The target is an ACT domain-containing protein from Candidatus Micrarchaeota.

Target sequence: MKTIVISADDKVGLLADISYLLAKAKINIETICVDVFSGRAVISLEVTDPVKGKQVVEAGGYKVEDLNAVVIKINEKDLSKVTKQLTDEGLKVQNVQVLAKDNHEMVYSMVVDKPKRANTLLQPHLITNKSYY

Starting nanobody, numbered sequentially rather than by an antibody scheme: QVQLQESGGGLVQPGGSLRLSCAASGLTGRILYWSWYRQAPGKERELVATTIGSGGYTQYADSVKGRFTISRDNAKNTVSLQMNSLKPEDTAVYYCNLFSRRGNSYDEYWGQGTQVTVSS

The predicted pose of the binder on its target:
């Protein structure tokens, strides 16, 4: 199961619109996580067909992150520490983008050569569907 | 067979409050998200509020922000809409809506609607 990440302005109907796009393409949604920073929504969807899902959602006019991207929420001062942690473990970090920000809290997308390894290393910072009990 | 049962509608004066509830029976899948929609006479159905099943995310139509609060109780398979500071323009039939996942597919369910009338 692979996650697709969408960033957009946080407006009513955003989640429903994306959900209907995926449903029309017969792509199942396993989990949904949404994080909002200063009016920007970062939507993380665990889906059954991430390649087709990305294509369908992009065709609907939304920005979808690279499927090899790892998406994290950290203070901007910690970016160099996080990227060094990955490179010290032998990973290549090919692109870093800001998806959302609120003062010094940032949501970064980083394209990596080993996304599963990166997700493990950066687990505490991941944008994920969390159940807070 | 999944059924959504709404309750809590009625007649209220402007400035008053109502709490709508919706309970799902027969649900065998996992809740993805709940929504409340409303439809006033002569108008299209509009999305009022959404909450994801895991919690932590809600979104409201601009016309109800600060006045309405959506909440859910996944253990009881219910969603609620607390409506405060009601205005005549909130008069509508309110529908609960549920997206859920079962197996390799997911399903959308709608309630029958409950009337909310805000009138002096």
């Amino acid at each position: 199961m692979k996650t697709i990440v969408i960033s957009a302005d946080d407006k009513v109907g955003l989640l429903a619109d994306i959900s209907y796009l995926l449903a029309k393409a017969k792509i199942n949604i396993e989990t949904i996580c949404v994080d909002v920073f200063s009016g920007r929504a970062v939507i993380s969807l665990e889906v059954t067909d991430p390649v087709k899902g990305k294509q369908v959602v992009e065709a609907g006019g939304y920005k979808v992150e690279d499927l090899n991207a790892v998406v994290i929420k950290i203070n901007e001062k910690d970016l160099s520490k996080v990227t060094k942690q990955l490179t010290d473990e032998g990973l290549k970090v090919q692109n870093v983008q800001v998806l959302a920000k609120d003062n010094h809290e940032m949501v970064y997308s980083m394209v990596v050569d080993k996304p599963k390894r990166a997700n493990t290393l950066l687990q505490p910072h991941l944008i994920t569907n969390k159940s807070y009990y | 067979q999944v059924q959504l049962q709404e309750s809590g509608g009625g007649l209220v004066q402007p400035g008053g409050s109502l709490r709508l509830s919706c309970a799902a029976s027969g649900l065998t899948g996992r809740i993805l998200y709940w929504s409340w929609y409303r439809q006033a006479p002569g108008k299209e159905r509009e999305l009022v509020a959404t909450t994801i099943g895991s919690g932590g995310y809600t979104q409201y139509a601009d016309s109800v922000k600060g006045r309405f609060t959506i909440s859910r109780d996944n253990a009881k398979n219910t969603v609620s809409l607390q409506m405060n500071s009601l205005k005549p323009e909130d008069t509508a039939v309110y529908y609960c809506n549920l997206f859920s996942r079962r197996g390799n597919s997911y399903d959308e369910y709608w309630g029958q609607g409950t009337q909310v009338t805000v009138s002096s």

None of these binders has been made or tested; all structures and binding effects are predictions.

## Variant 1

Problem: Which way does predicted affinity move with Tyr57Leu and Gln59Tyr in CDR2?

Solution: Sharply downward. Originally, both binder residues hydrogen-bond to target Asp10, and Tyr57 lies against target Val34 and Val36. The variant has no reliable pose, so neither substitution can be blamed individually.

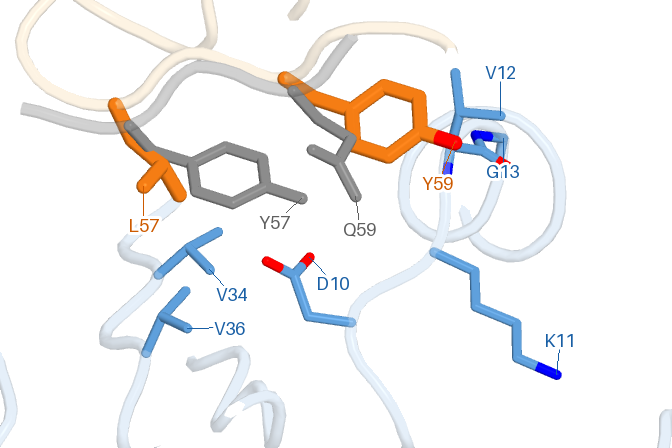
Tyr57Leu and Gln59Tyr overlaid on the earlier pose near Asp10, Val12 and Val34, with old side chains gray, new ones orange and target residues blue. Throughout, dashed lines are the polar contacts of just the one model drawn; the text counts only contacts that most of the models share.

## Variant 2

Problem: Is Ile52Thr in CDR2 a predicted upgrade over the baseline, the best design so far?

Solution: Yes, and it becomes the baseline. Either side chain only grazes the target, but the smaller threonine may let neighbors settle. Binder Tyr33, Tyr57 and Phe99 gain packing on target Ile32, Leu15 and Ser19, respectively, although binder Gln59 loses a hydrogen bond to the target backbone.

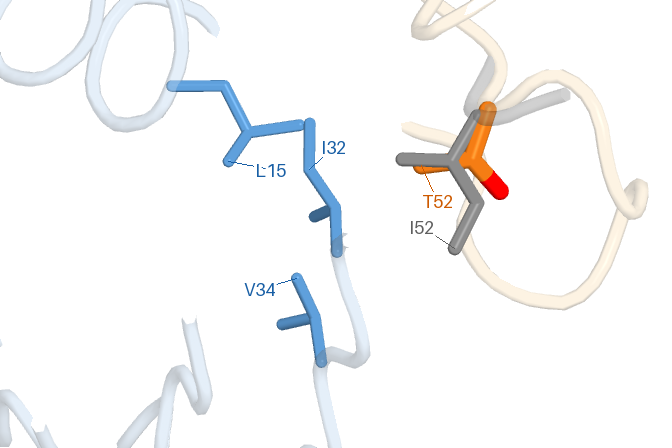
Ile52Thr beside target Leu15, Ile32 and Val34.

## Variant 3

Problem: What is the computed binding verdict on Tyr33Phe in CDR1?

Solution: Unfavorable: much weaker. Without its hydroxyl, the ring cannot hydrogen-bond to target Ser19. It also trades target Ile32 for Leu15 and Ala16, apparently a poor exchange in this setting.

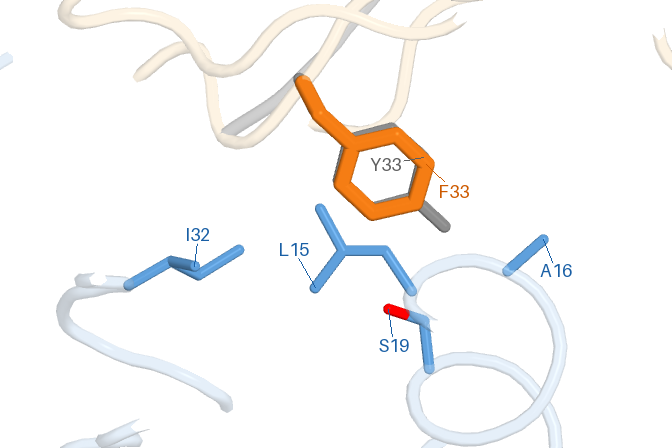
Tyr33Phe among target Leu15, Ala16, Ser19 and Ile32.

## Variant 4

Problem: Where do Thr50Tyr and Tyr57Trp in CDR2 take predicted affinity?

Solution: Far downward. In the baseline, binder Thr50 brushes target Val12, while Tyr57 bridges target Asp10 and nearby hydrophobic residues. Enlarging both may crowd the site, but no dependable pose emerges to confirm this.

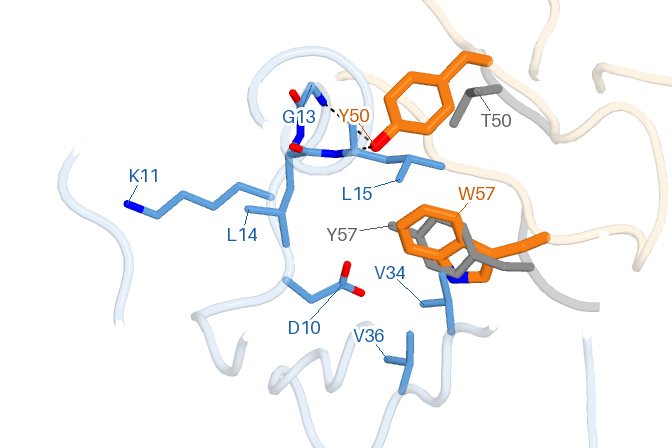
Thr50Tyr and Tyr57Trp near target Asp10, Leu15, Val34 and Val36.

## Variant 5

Problem: Is Arg101Lys in CDR3 expected to improve on the baseline?

Solution: No, it is a downgrade. Lysine keeps the salt bridge to target Glu30 but loses arginine's packing on target Asn28, and binder Phe99 shifts from target Ser19 to Tyr20. Preserving the charge is apparently not enough.

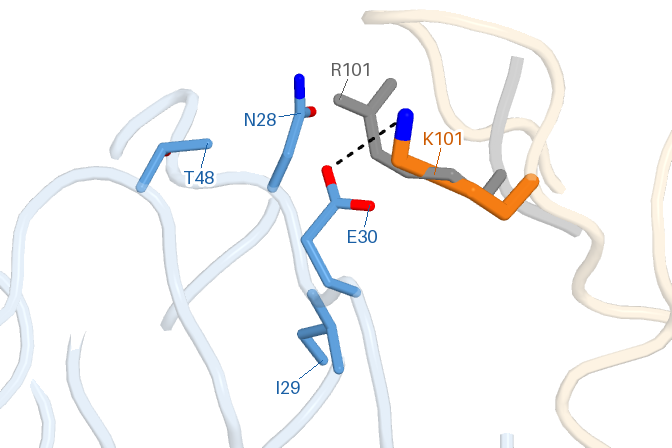
Arg101Lys beside target Asn28 and Glu30.

## Variant 6

Problem: What is the modelled binding verdict on Arg101Leu at that position?

Solution: Indifferent: no real change, so arginine stays. Leucine gives up the salt bridge yet still rests against target Asn28. Compared with lysine, this suggests that fit matters more here than charge.

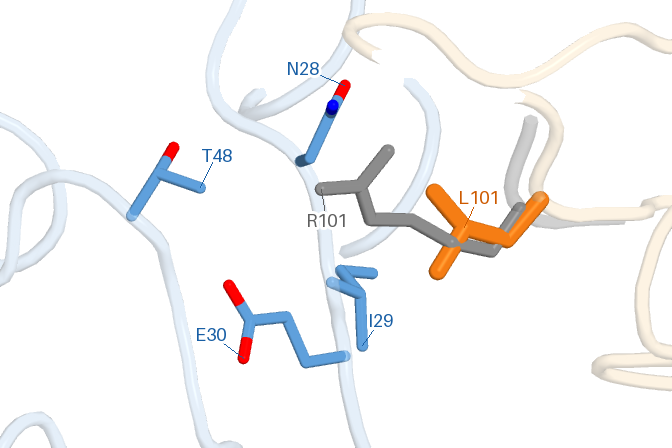
Arg101Leu beside target Asn28 and Glu30.

## Variant 7

Problem: Which direction does predicted affinity take with Leu32Met in CDR1?

Solution: Steeply downward. The longer methionine keeps leucine's contact with target Ile29 and reaches target Tyr133, but seems to disturb its neighbors. Despite new contacts elsewhere, binder Arg30 loses its hydrogen bond to the target Glu30 backbone, and binder Tyr33 loses its Ser19 hydrogen bond and Ile32 packing on the target.

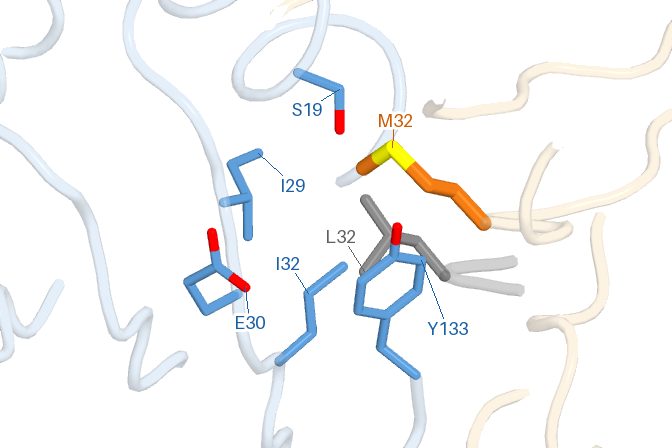
Leu32Met near target Ile29, Ile32 and Tyr133.

## Variant 8

Problem: Are Tyr57Gly in CDR2 and Tyr106Ser in CDR3 a predicted upgrade?

Solution: No, a large downgrade. Binder Tyr57 normally covers target Asp10, Leu15, Val34 and Val36, while Tyr106 covers target Ala23 and Ile27 through Ile29. With both rings gone, the pose is uncertain and their effects cannot be separated.

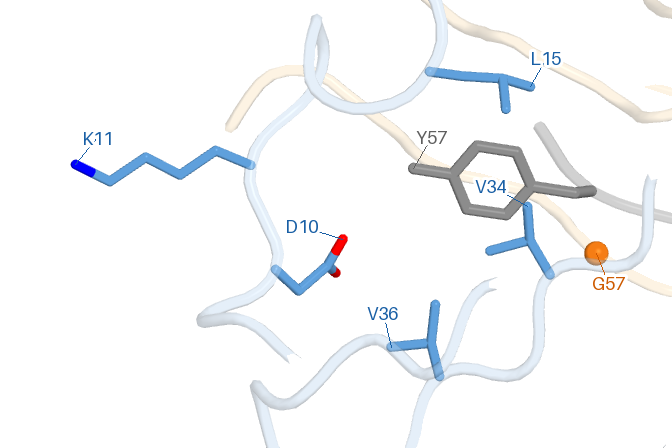
Tyr57Gly near target Asp10, Leu15, Val34 and Val36.

## Variant 9

Problem: What is the computed binding verdict on Tyr33Phe together with Tyr106Ser?

Solution: Favorable: stronger, and both enter the baseline. Binder Phe33 again lacks tyrosine's hydrogen bond, but now packs on target Ile32 as well as Leu15, Ala16 and Ser19. Binder Ser106 replaces broad ring packing with a hydrogen bond to the target Ile29 backbone.

Since Tyr33Phe alone fares badly, serine may give the nanobody room to seat the phenylalanine. Tyr106Ser is never tried alone.

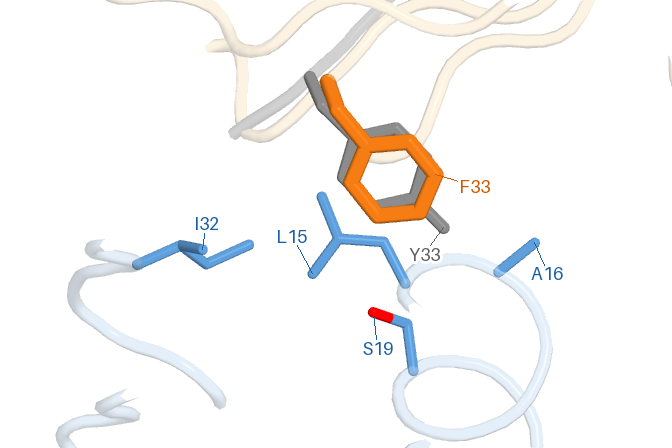
Tyr33Phe against target Leu15, Ala16, Ser19 and Ile32.

## Variant 10

Problem: How does predicted affinity move with Tyr57Gly alone?

Solution: Sharply downward. Glycine makes a backbone-to-backbone hydrogen bond with target Val34, and CDR3 gains contacts with target Tyr20. These apparently cannot replace tyrosine's hydrogen bond to target Asp10 and its hydrophobic packing.

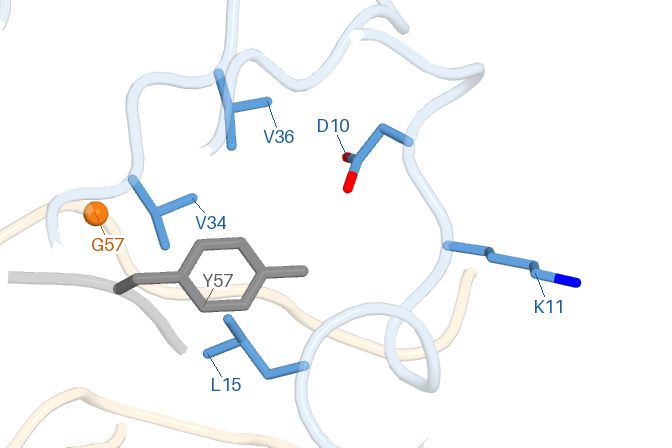
Tyr57Gly beside target Asp10, Leu15, Val34 and Val36.

## Variant 11

Problem: Is Glu108Asp in CDR3 an upgrade for modelled binding?

Solution: No, a sideways move, so glutamate stays. Glutamate hardly reaches target Tyr20, whereas the shorter aspartate packs against it and accepts a hydrogen bond. Binder Asn97 and Phe99 also engage Tyr20, which suggests that extra contacts there add little.

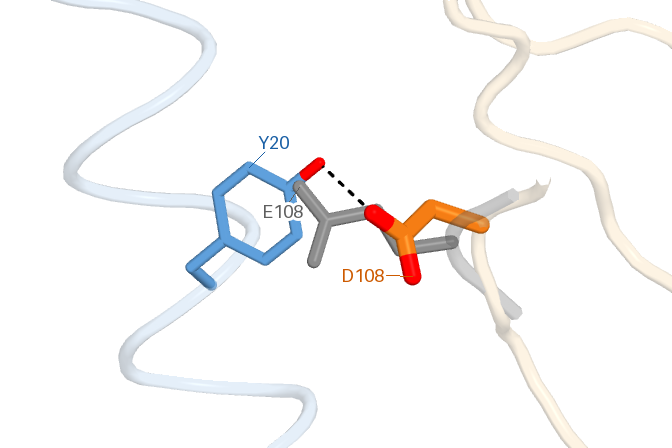
Glu108Asp beside target Tyr20.

## Variant 12

Problem: What is the predicted binding verdict on Ser106Tyr with Glu108Asp?

Solution: Unfavorable: far weaker. Binder Asp108 again engages target Tyr20, and the restored tyrosine touches target Ala23 and hydrogen-bonds to the target backbone at Ile27 and Ile29. However, binder Leu32 and Phe33 both lose target Ile32. Glu108Asp alone is neutral, so the likely cause is Tyr106 coexisting poorly with Phe33, as in variant 3.

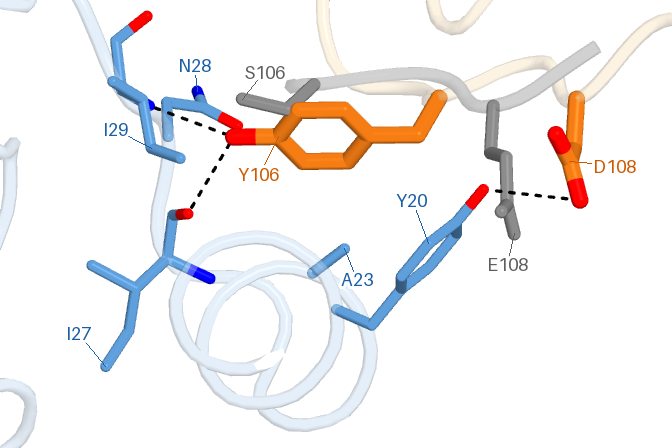
Ser106Tyr and Glu108Asp near target Tyr20, Ala23, Ile27 and Ile29.

## Variant 13

Problem: Which way do Tyr57Gly and Glu108Asp together move expected affinity?

Solution: Far downward. No trustworthy pose is found, but the single substitutions point to the loss of binder Tyr57 and its hold around target Asp10. Aspartate offers no rescue.

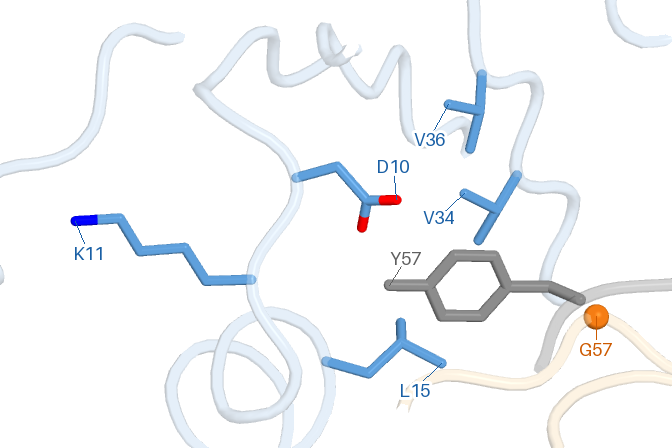
Tyr57Gly overlaid on the earlier pose near target Asp10, Leu15, Val34 and Val36.

## Variant 14

Problem: Is Ser106Asp a predicted upgrade over the baseline?

Solution: No, a large downgrade. Aspartate loses serine's hydrogen bond to the target Ile29 backbone and only skims target Ile27 through Ile29. A carboxylate cannot donate a hydrogen bond as a hydroxyl does, and its charge may be unwelcome here.

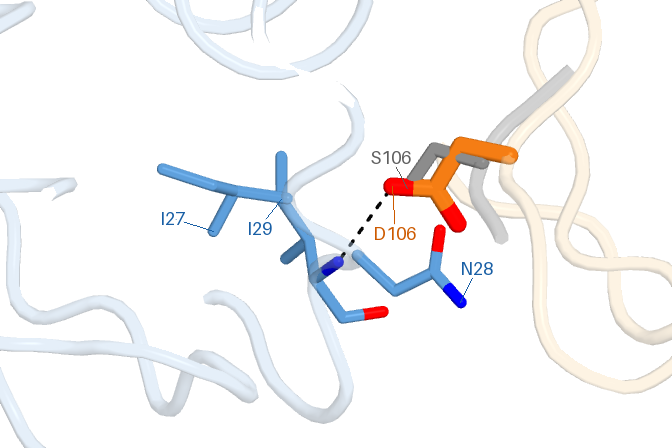
Ser106Asp beside target Ile27, Asn28 and Ile29.

## Variant 15

Problem: What is the computed binding verdict on Asn104Gly in CDR3?

Solution: Indifferent: about the same, so asparagine stays. Its backbone hydrogen-bonds to target Asn28, while glycine makes no lasting target contact. That bond appears dispensable.

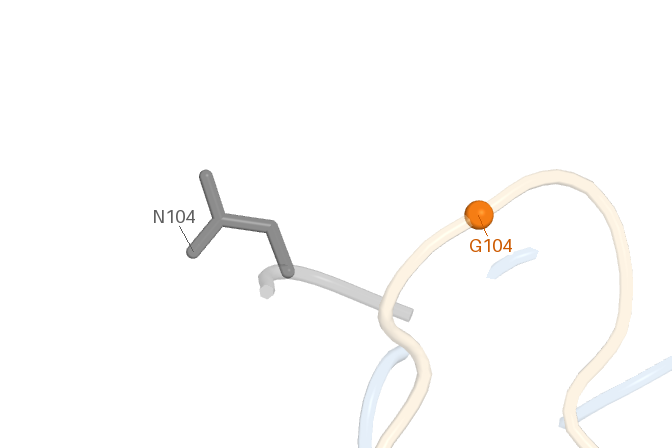
Asn104Gly with the old binder overlaid on the new pose and no target residue close enough to draw.

## The resulting design

Variant 9 is the best overall, carrying Tyr33Phe, Ile52Thr and Tyr106Ser. It is predicted to bind far better than the starting nanobody, with moderate confidence in its interface.

Final sequence: QVQLQESGGGLVQPGGSLRLSCAASGLTGRILFWSWYRQAPGKERELVATTTGSGGYTQYADSVKGRFTISRDNAKNTVSLQMNSLKPEDTAVYYCNLFSRRGNSSDEYWGQGTQVTVSS

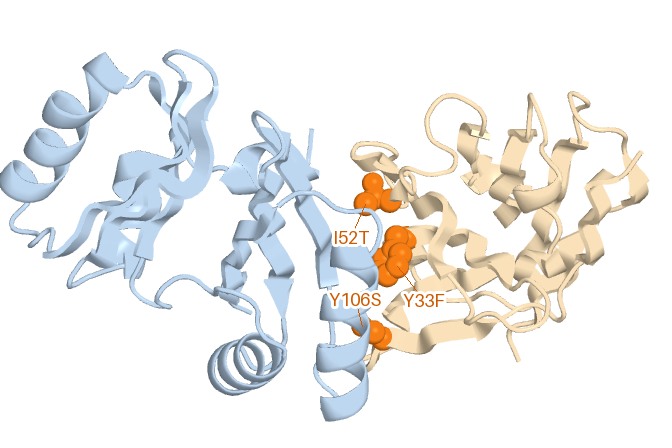
The final complex, with target pale blue, binder pale orange and side chains that differ from the start as orange spheres.

The predictions favor two anchors. Binder Tyr57 offers a hydroxyl to target Asp10 and a ring to target Leu15, Val34 and Val36; every variant replacing it fares much worse. Binder Leu32 and Phe33 supply hydrophobic packing around target Ile32, with Phe33 also covering the helical residues Leu15, Ala16 and Ser19.

Around these, the predictions favor threonine over isoleucine at binder position 52 and, alongside Phe33, a small, neutral serine at 106. Binder position 101 tolerates arginine or leucine, while the changes tried at 104 and 108 make little difference alone. They disfavor binder Met32, Lys101, Asp106 and the pairing of Phe33 with Tyr106.